User: How can an antibody grip a surface crowded with charges? The target is an acylphosphatase from Pandoraea, and the site spans strands, a loop and nearby helical residues.

Target sequence: MKSLSSSSPLETVAVRLRGKITGVGYRQAAVREGHLIGVRGWVQALPEGDILAVVQGTPDQVDKMLEWMRHGPPGARVTDFESEIEYTNRRFDRFEQL

Starting Fv: VH: QVQLQESGPGLVKPSETLSLTCTVSGFPMENLNIHWVRQAPGKGLEWLGVITYEGVTHYNTPFTSRLTISVDTSKNQFSLKLSSVTAADTAVYYCARSFWSSFDHWGQGTLVTVSS VL: EIVLTQSPDFQSVTPKEKVTITCRASQSVSKRLHWYQQKPDQSPKLLIKHASTLASGIPSRFSGSGSGTDFTLTINSLEAEDAATYYCQQSYSRLPTFGQGTKLEIK

Computed backbone of the complex, before any changes:
Amino acid sequence: MKSLSSSSPLETVAVRLRGKITGVGYRQAAVREGHLIGVRGWVQALPEGDILAVVQGTPDQVDKMLEWMRHGPPGARVTDFESEIEYTNRRFDRFEQL
Amino acid sequence: QVQLQESGPGLVKPSETLSLTCTVSGFPMENLNIHWVRQAPGKGLEWLGVITYEGVTHYNTPFTSRLTISVDTSKNQFSLKLSSVTAADTAVYYCARSFWSSFDHWGQGTLVTVSS
Amino acid sequence: EIVLTQSPDFQSVTPKEKVTITCRASQSVSKRLHWYQQKPDQSPKLLIKHASTLASGIPSRFSGSGSGTDFTLTINSLEAEDAATYYCQQSYSRLPTFGQGTKLEIK
């Protein structure tokens, strides 16, 4: 549960990851973990099996979420992980599966 | 083959506005982040700011009052304006594209000298 | 602001030697650290992305390592064409910063 200042600057980070991540409930687990950490944004599977995500939160929240995403739920094997700061003014209200 | 090319006047008088253009070709514009980086003679690299394809900007703190970065998507052109220049603004100015965090393509750079 | 401090500032090196350049961040940048080479009168060129991944077209004598605050660029067998200034750059925050540079000259 996140309880620190709501005045901390928000970061928005785009994520692309690859691996054996289909059929293991990755997106559902990511939504659950995102809610627990308190990040906002979304996670989406591409037809080729890559996962795209946008993670928005304080720097600490984003770091914790990205670290979880590098490993994923049991059964996942993330073999490639890329991230990039997004320069966006968009605010997200929740973390959802697309 | 992504290409970036800076252009603009090489000489600007003190107190005036420095104006540069970066023309971009060879890739889709939709996910394009264009950064401006400068390098004073004999010095290191200094990040100035970024603009997204949608026109969202973010500037380095010392430049927030003087710097404007803009995009004309119909011309694939990105512009930099730096107002109230002094000799300290003499530098080679680069535009660069970021792709997954790194600056993977740079223009050749253009020298701007601020002198009366 | 995340400050990146490179070491050394300058090194005179002999061809075929192994060269190591370090970059230390004032706070963790995870693996969001990149290396560039800049030859005299040229634009920077991406060498290493994400701490350790070679950029396209970069010779395998270049390698990178590190995570968090301490990063290393290694040139395993220096060639004369490697005389240049090398910069690290973090993309961890919305304010990218560069190290001050490390100049390599051929002895």
């Amino acid at each position: 549960m996140k309880s620190l200042s709501s005045s901390s600057p928000l970061e928005t980070v785009a994520v692309r990851l690859r691996g054996k991540i289909t059929g293991v409930g990755y997106r559902q687990a990511a939504v659950r973990e995102g809610h627990l950490i308190g990040v906002r944004g979304w996670v989406q599977a591409l037809p080729e099996g890559d996962i795209l995500a946008v993670v928005q939160g304080t720097p600490d929240q984003v770091d914790k979420m990205l670290e979880w995403m590098r490993h994923g739920p049991p059964g996942a094997r993330v073999t490639d992980f890329e991230s990039e700061i997004e320069y966006t003014n968009r605010r997200f209200d929740r973390f959802e599966q697309l | 083959q992504v290409q970036l090319q800076e252009s603009g006047p090489g000489l600007v008088k003190p107190s005036e506005t420095l104006s540069l253009t970066c023309t971009v070709s060879g890739f889709p514009m939709e996910n394009l982040n264009i950064h401006w980086v400068r390098q004073a003679p004999g010095k290191g690299l200094e990040w100035l700011g970024v603009i997204t394809y949608e026109g969202v900007t973010h500037y380095n703190t010392p430049f927030t009052s003087r710097l404007t970065i803009s995009v004309d998507t119909s011309k694939n052109q990105f512009s930099l304006k730096l107002s109230s220049v002094t000799a300290a603004d003499t530098a080679v100015y680069y535009c660069a594209r970021s792709f997954w965090s790194s600056f993977d393509h740079w223009g050749q750079g253009t020298l701007v000298t601020v002198s009366s | 602001e995340i400050v990146l401090t490179q070491s050394p500032d300058f090194q005179s090196v002999t061809p075929k030697e192994k060269v190591t350049i370090t970059c230390r961040a004032s706070q963790s940048v995870s693996k969001r650290l990149h290396w560039y080479q800049q030859k005299p009168d040229q634009s920077p060129k991406l060498l290493i992305k994400h701490a350790s991944t070679l950029a396209s077209g970069i010779p395998s004598r270049f390698s990178g390592s590190g995570s968090g605050t301490d990063f290393t660029l290694t040139i395993n067998s220096l060639e004369a064409e490697d005389a240049a200034t090398y910069y690290c750059q973090q993309s961890y925050s919305r304010l990218p910063t560069f190290g001050q540079g490390t100049k390599l000259e051929i002895k």

Model: The site mixes acidic side chains and arginines with nonpolar patches. Covering nonpolar surface is generally favorable, but burying a charge strips away water, a cost that polar partners must repay. All structures and binding effects here come from computation, and none is an experimental observation.

Numbering is sequential along each chain, and antibody residues carry a VH or VL label. Each design is compared with the template, the best variant so far.

User: What does replacing VH threonine 52 to methionine do?

Model: It ranks worse than the starting Fv, which remains the template. The CDR-H2 threonine only grazes target Tyr87. A longer side chain may be hard to accommodate, but the variant cannot be placed reliably, so the cause is uncertain.

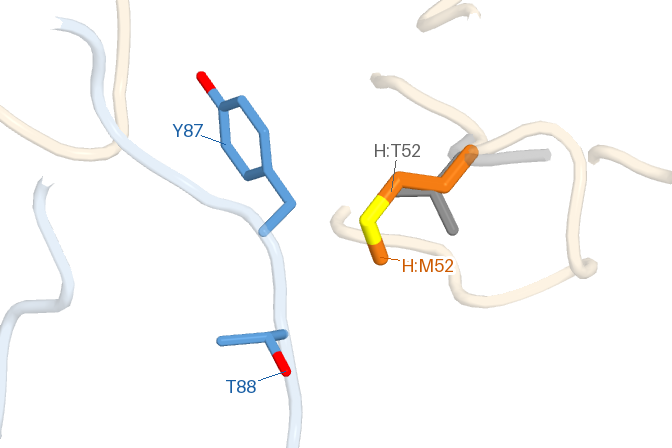
VH threonine 52 to methionine, overlaid on the template's pose, with the old side chain gray, the new one orange, and target Tyr87 and Thr88 blue. These views use one predicted model apiece and draw its polar contacts as dashes; the text follows the consensus of the predictions, so the two can differ.

User: And VL proline 96 to leucine?

Model: This is predicted to weaken binding. The proline lightly touches target Tyr87, and the leucine design has no dependable pose. Proline's rigidity may help shape CDR-L3.

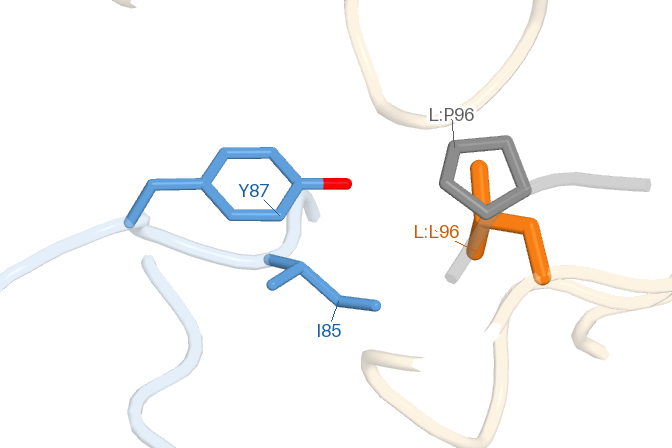
VL proline 96 to leucine, near target Ile85 and Tyr87.

User: What about VL tyrosine 92 to lysine?

Model: It ranks better and becomes the template. In CDR-L3, the tyrosine rests against target Asp63 and hydrogen-bonds to it, whereas lysine forms a salt bridge. Charge pairing plausibly outweighs the accompanying loss of a hydrogen bond from VL Arg94 to the backbone of target Glu86.

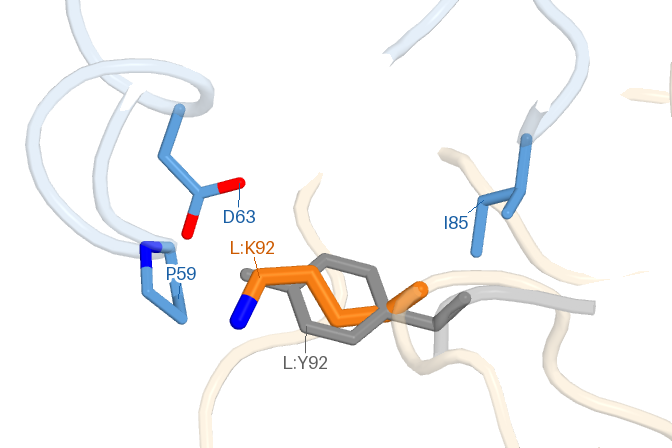
VL tyrosine 92 to lysine, with target Pro59, Asp63 and Ile85.

User: How does VH tryptophan 100 to glycine fare?

Model: The design ranks far worse. This CDR-H3 tryptophan lies across target Ala14, Val15, Arg16, Leu52, Glu82, Ser83 and Glu84, and its backbone hydrogen-bonds to that last residue. The glycine design yields no trustworthy pose, but removing so much packing is a likely cause.

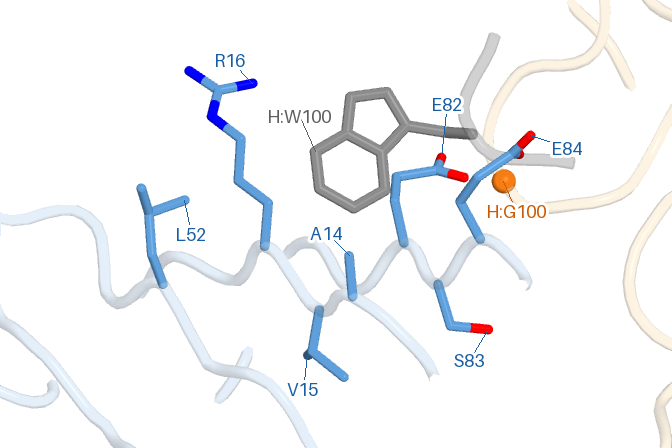
VH tryptophan 100 to glycine, facing target Ala14 through Arg16, Leu52, and Glu82 through Glu84.

User: And VH tryptophan 100 to asparagine?

Model: This also ranks far worse, so tryptophan stays. Its contacts cannot be assigned reliably either. Presumably a small polar amide cannot cover the target strands as the broad indole ring does.

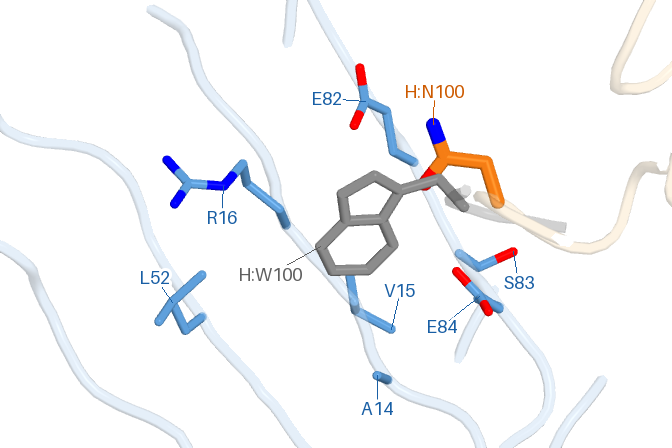
VH tryptophan 100 to asparagine, with target Ala14 through Arg16, Leu52, and Glu82 through Glu84.

User: What happens with VL arginine 94 to serine?

Model: The ranking is essentially unchanged, and the template keeps arginine. Packing against target Ile85 and Tyr87 gives way to a hydrogen bond from the CDR-L3 backbone to that tyrosine. The long side chain seems dispensable.

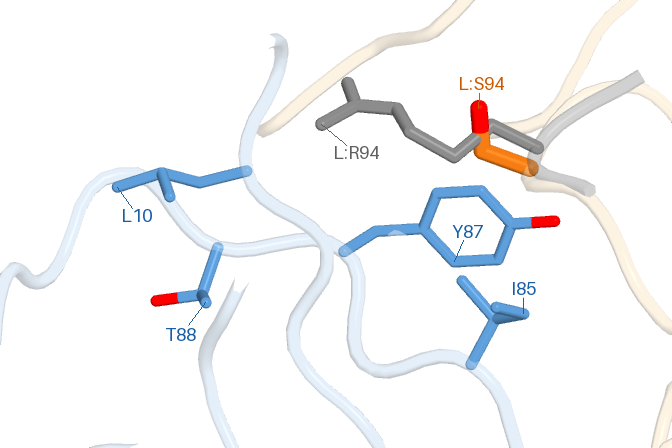
VL arginine 94 to serine, near target Leu10, Ile85, Tyr87 and Thr88.

User: What about VH serine 101 to glycine?

Model: It is predicted to strengthen binding greatly, and this design becomes the template. The CDR-H3 serine hydrogen-bonds to the backbone of target Ser83, while glycine merely brushes target Ser83 and Glu84. VL Arg32 also loses its salt bridge to target Asp63. These losses do not explain the gain. Perhaps glycine's small size or backbone freedom lets the loop settle more comfortably.

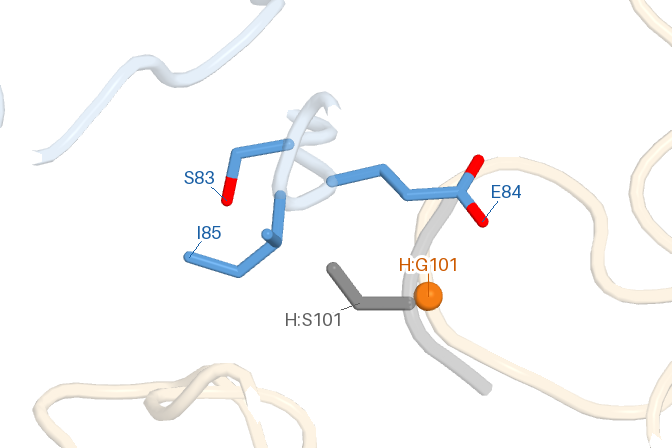
VH serine 101 to glycine, beside target Ser83, Glu84 and Ile85.

User: How does VL lysine 31 to threonine compare?

Model: It ranks about level and is not carried forward. The CDR-L1 lysine lies against target Arg70. Threonine hydrogen-bonds to that arginine, but VL Ser30 loses its own bond to it, suggesting an even trade.

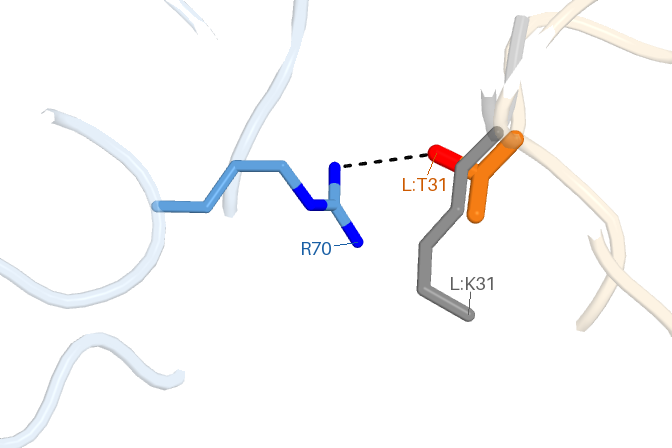
VL lysine 31 to threonine, beside target Arg70.

User: Suppose VL arginine 32 to lysine comes with VL histidine 50 to tryptophan?

Model: Together they rank far worse. The CDR-L1 lysine preserves a hydrogen bond to target Ser83, and the CDR-L2 tryptophan, like histidine, meets target Glu82. Elsewhere, VL Ser30 and VL Lys31 lose contact with target Arg70, and VH Thr52 takes over from VH Val56 against target Tyr87. The Fv may shift unfavorably, but neither replacement can be blamed alone.

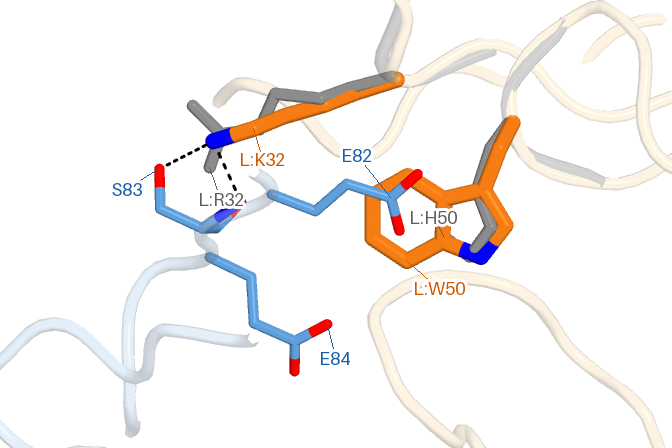
VL arginine 32 to lysine and VL histidine 50 to tryptophan, with the template overlaid on the new pose near target Glu82, Ser83 and Glu84.

User: And VL arginine 32 to leucine with VL lysine 92 to phenylalanine?

Model: Predicted binding weakens sharply. The arginine's hydrogen bond to target Ser83 and the lysine's salt bridge to target Asp63 both become simple packing. Covering polar groups without partnering them is probably costly, though the two effects cannot be separated.

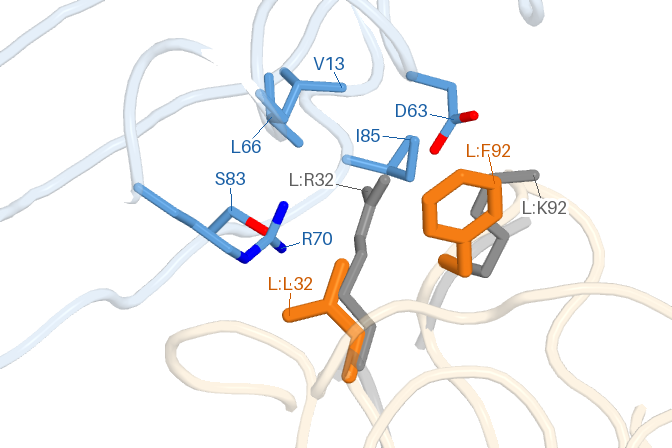
VL arginine 32 to leucine and VL lysine 92 to phenylalanine, among target residues including Asp63, Leu66 and Ser83.

User: What about VH histidine 58 to alanine with VH phenylalanine 99 to tyrosine?

Model: The pair ranks better, and both enter the template. In CDR-H2, alanine still touches target Tyr87, as histidine does. In CDR-H3, phenylalanine only skims target Arg16 and Glu84, whereas tyrosine, with its added hydroxyl, hydrogen-bonds to that arginine. The bond may help, but no design isolates either replacement.

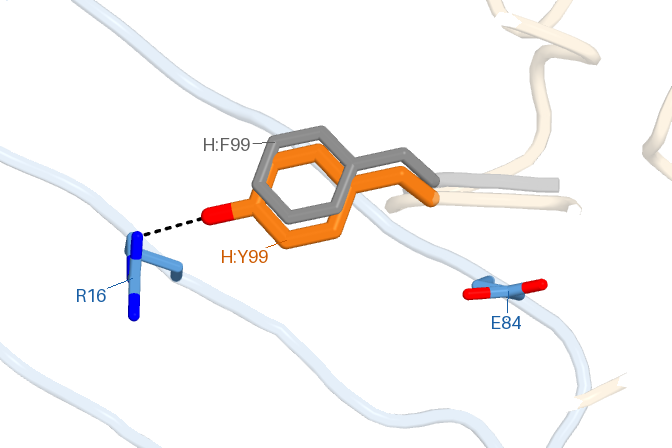
VH phenylalanine 99 to tyrosine, with target Arg16 and Glu84.

User: What does VL serine 93 to aspartate do?

Model: The ranking hardly moves, so serine stays. Both residues graze target Ile85 from CDR-L3. Aspartate also brushes target Glu11, while VL Arg94 stops packing against target Ile85. The position appears peripheral.

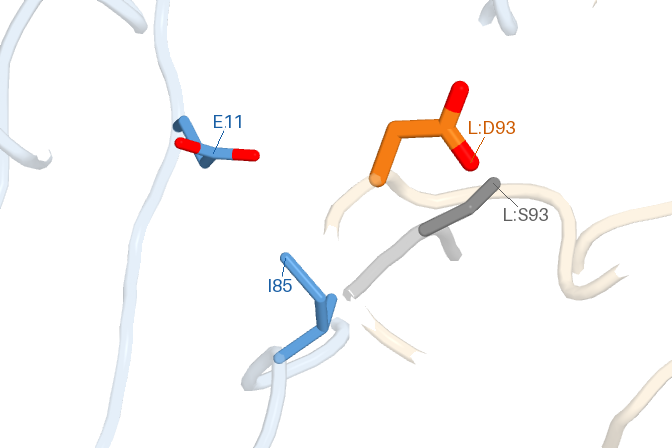
VL serine 93 to aspartate, near target Glu11 and Ile85.

User: How about VH valine 50 to tyrosine with VL lysine 31 to leucine?

Model: This design ranks far worse. Each position keeps its partner, target Tyr87 for CDR-H2 and target Arg70 for CDR-L1. However, VL Ser30 loses its hydrogen bond to that arginine, and VL Arg32 leaves target Ser83 for a salt bridge with target Asp63. The bulkier tyrosine might displace the Fv, although the leucine could also contribute.

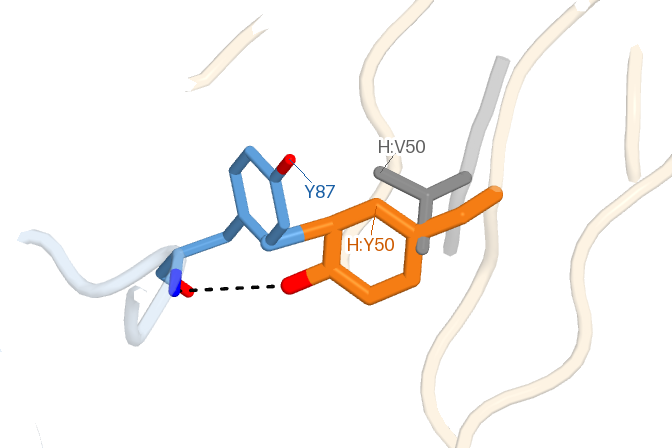
VH valine 50 to tyrosine, beside target Tyr87.

User: And VH asparagine 33 to tryptophan?

Model: It is predicted to weaken binding substantially. The CDR-H1 asparagine scarcely reaches target Glu84, Ile85 and Tyr87, while tryptophan presses against these and target Glu86. VL Arg32 again switches from target Ser83 to Asp63. The ring may crowd the interface or shield acidic groups from water without compensation.

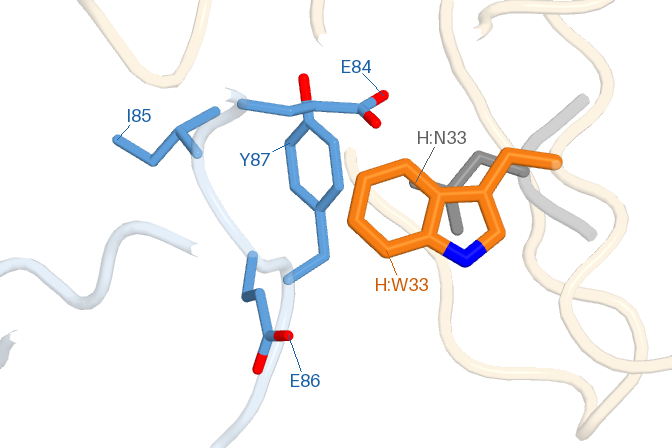
VH asparagine 33 to tryptophan, along target Glu84 through Tyr87.

User: What happens with VL serine 30 to arginine?

Model: It ranks worse. This CDR-L1 position exchanges a hydrogen bond to target Arg70 for a salt bridge with target Glu67. The bridge may not repay the cost of restraining a long, positive side chain near the target's arginine.

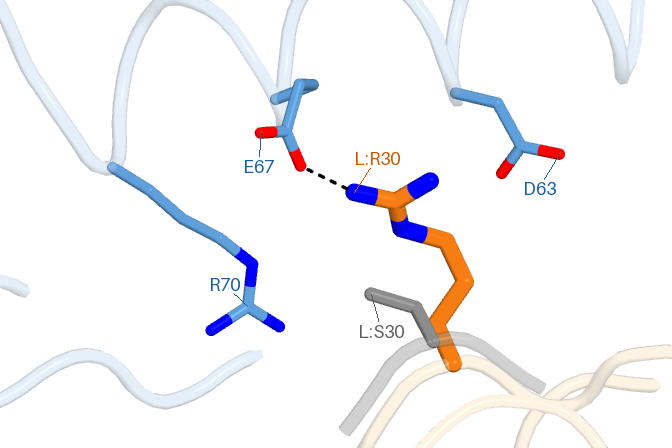
VL serine 30 to arginine, with target Asp63, Glu67 and Arg70.

User: How does VH tryptophan 100 to asparagine fare on the present template?

Model: Again it ranks far worse. Asparagine keeps the backbone hydrogen bond to target Glu84 and packing against target Glu82 and Ser83, but loses target Ala14, Val15, Arg16 and Leu52. VH Tyr99 switches from target Arg16 to Glu82, VL Arg32 moves from target Ser83 to Asp63, and VL Ser30 releases target Arg70. New packing between VH His35 and target Tyr87 apparently cannot make up for the missing ring.

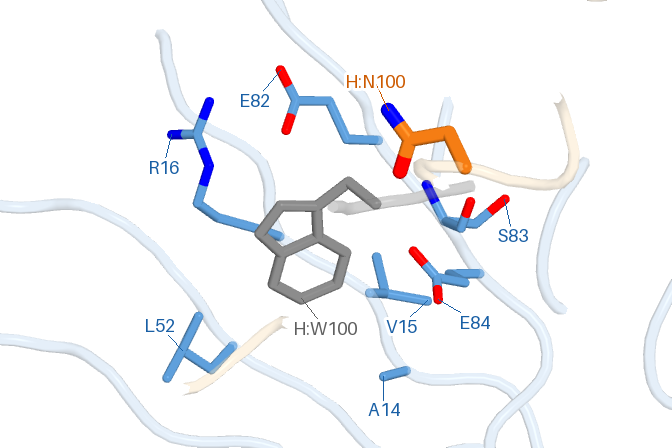
VH tryptophan 100 to asparagine, opposite target Ala14 through Arg16, Leu52, and Glu82 through Glu84.

User: Which design ranks best overall?

Model: It combines VH histidine 58 to alanine, VH phenylalanine 99 to tyrosine, VH serine 101 to glycine and VL tyrosine 92 to lysine. It ranks far better than the start, with a confidently modelled interface.

Its sequence: VH: QVQLQESGPGLVKPSETLSLTCTVSGFPMENLNIHWVRQAPGKGLEWLGVITYEGVTAYNTPFTSRLTISVDTSKNQFSLKLSSVTAADTAVYYCARSYWGSFDHWGQGTLVTVSS VL: EIVLTQSPDFQSVTPKEKVTITCRASQSVSKRLHWYQQKPDQSPKLLIKHASTLASGIPSRFSGSGSGTDFTLTINSLEAEDAATYYCQQSKSRLPTFGQGTKLEIK

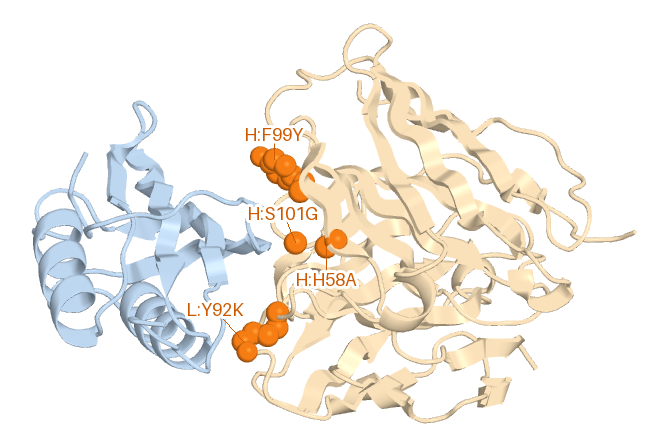
The whole complex, with the target pale blue, the Fv pale orange, and side chains that differ from the start as orange spheres.

User: What does this target want from a binder?

Model: The predictions favor a broad aromatic ring, VH Trp100, across the target strands, with tiny VH Gly101 beside it. Polar partners surround this center: VH Ser98 meets target Glu84, VH Tyr99 target Arg16, VL Arg32 target Ser83, and VL Ser30 target Arg70. Positive VL Lys92 and framework VL Lys49 pair with target Asp63 and Glu82, respectively. Compact, nonpolar VH Val50, VH Val56 and VH Ala58 cradle target Tyr87.

VL positions 31, 93 and 94 appear to tolerate small polar residues. The predictions disfavor shrinking VH Trp100, or putting the larger side chains described at VH Asn33, VH Thr52, VL Ser30 or VL Pro96. Less certainly, since the evidence comes from paired replacements, they discourage bigger rings at position 50 of either chain and nonpolar substitutes for VL Arg32 and VL Lys92.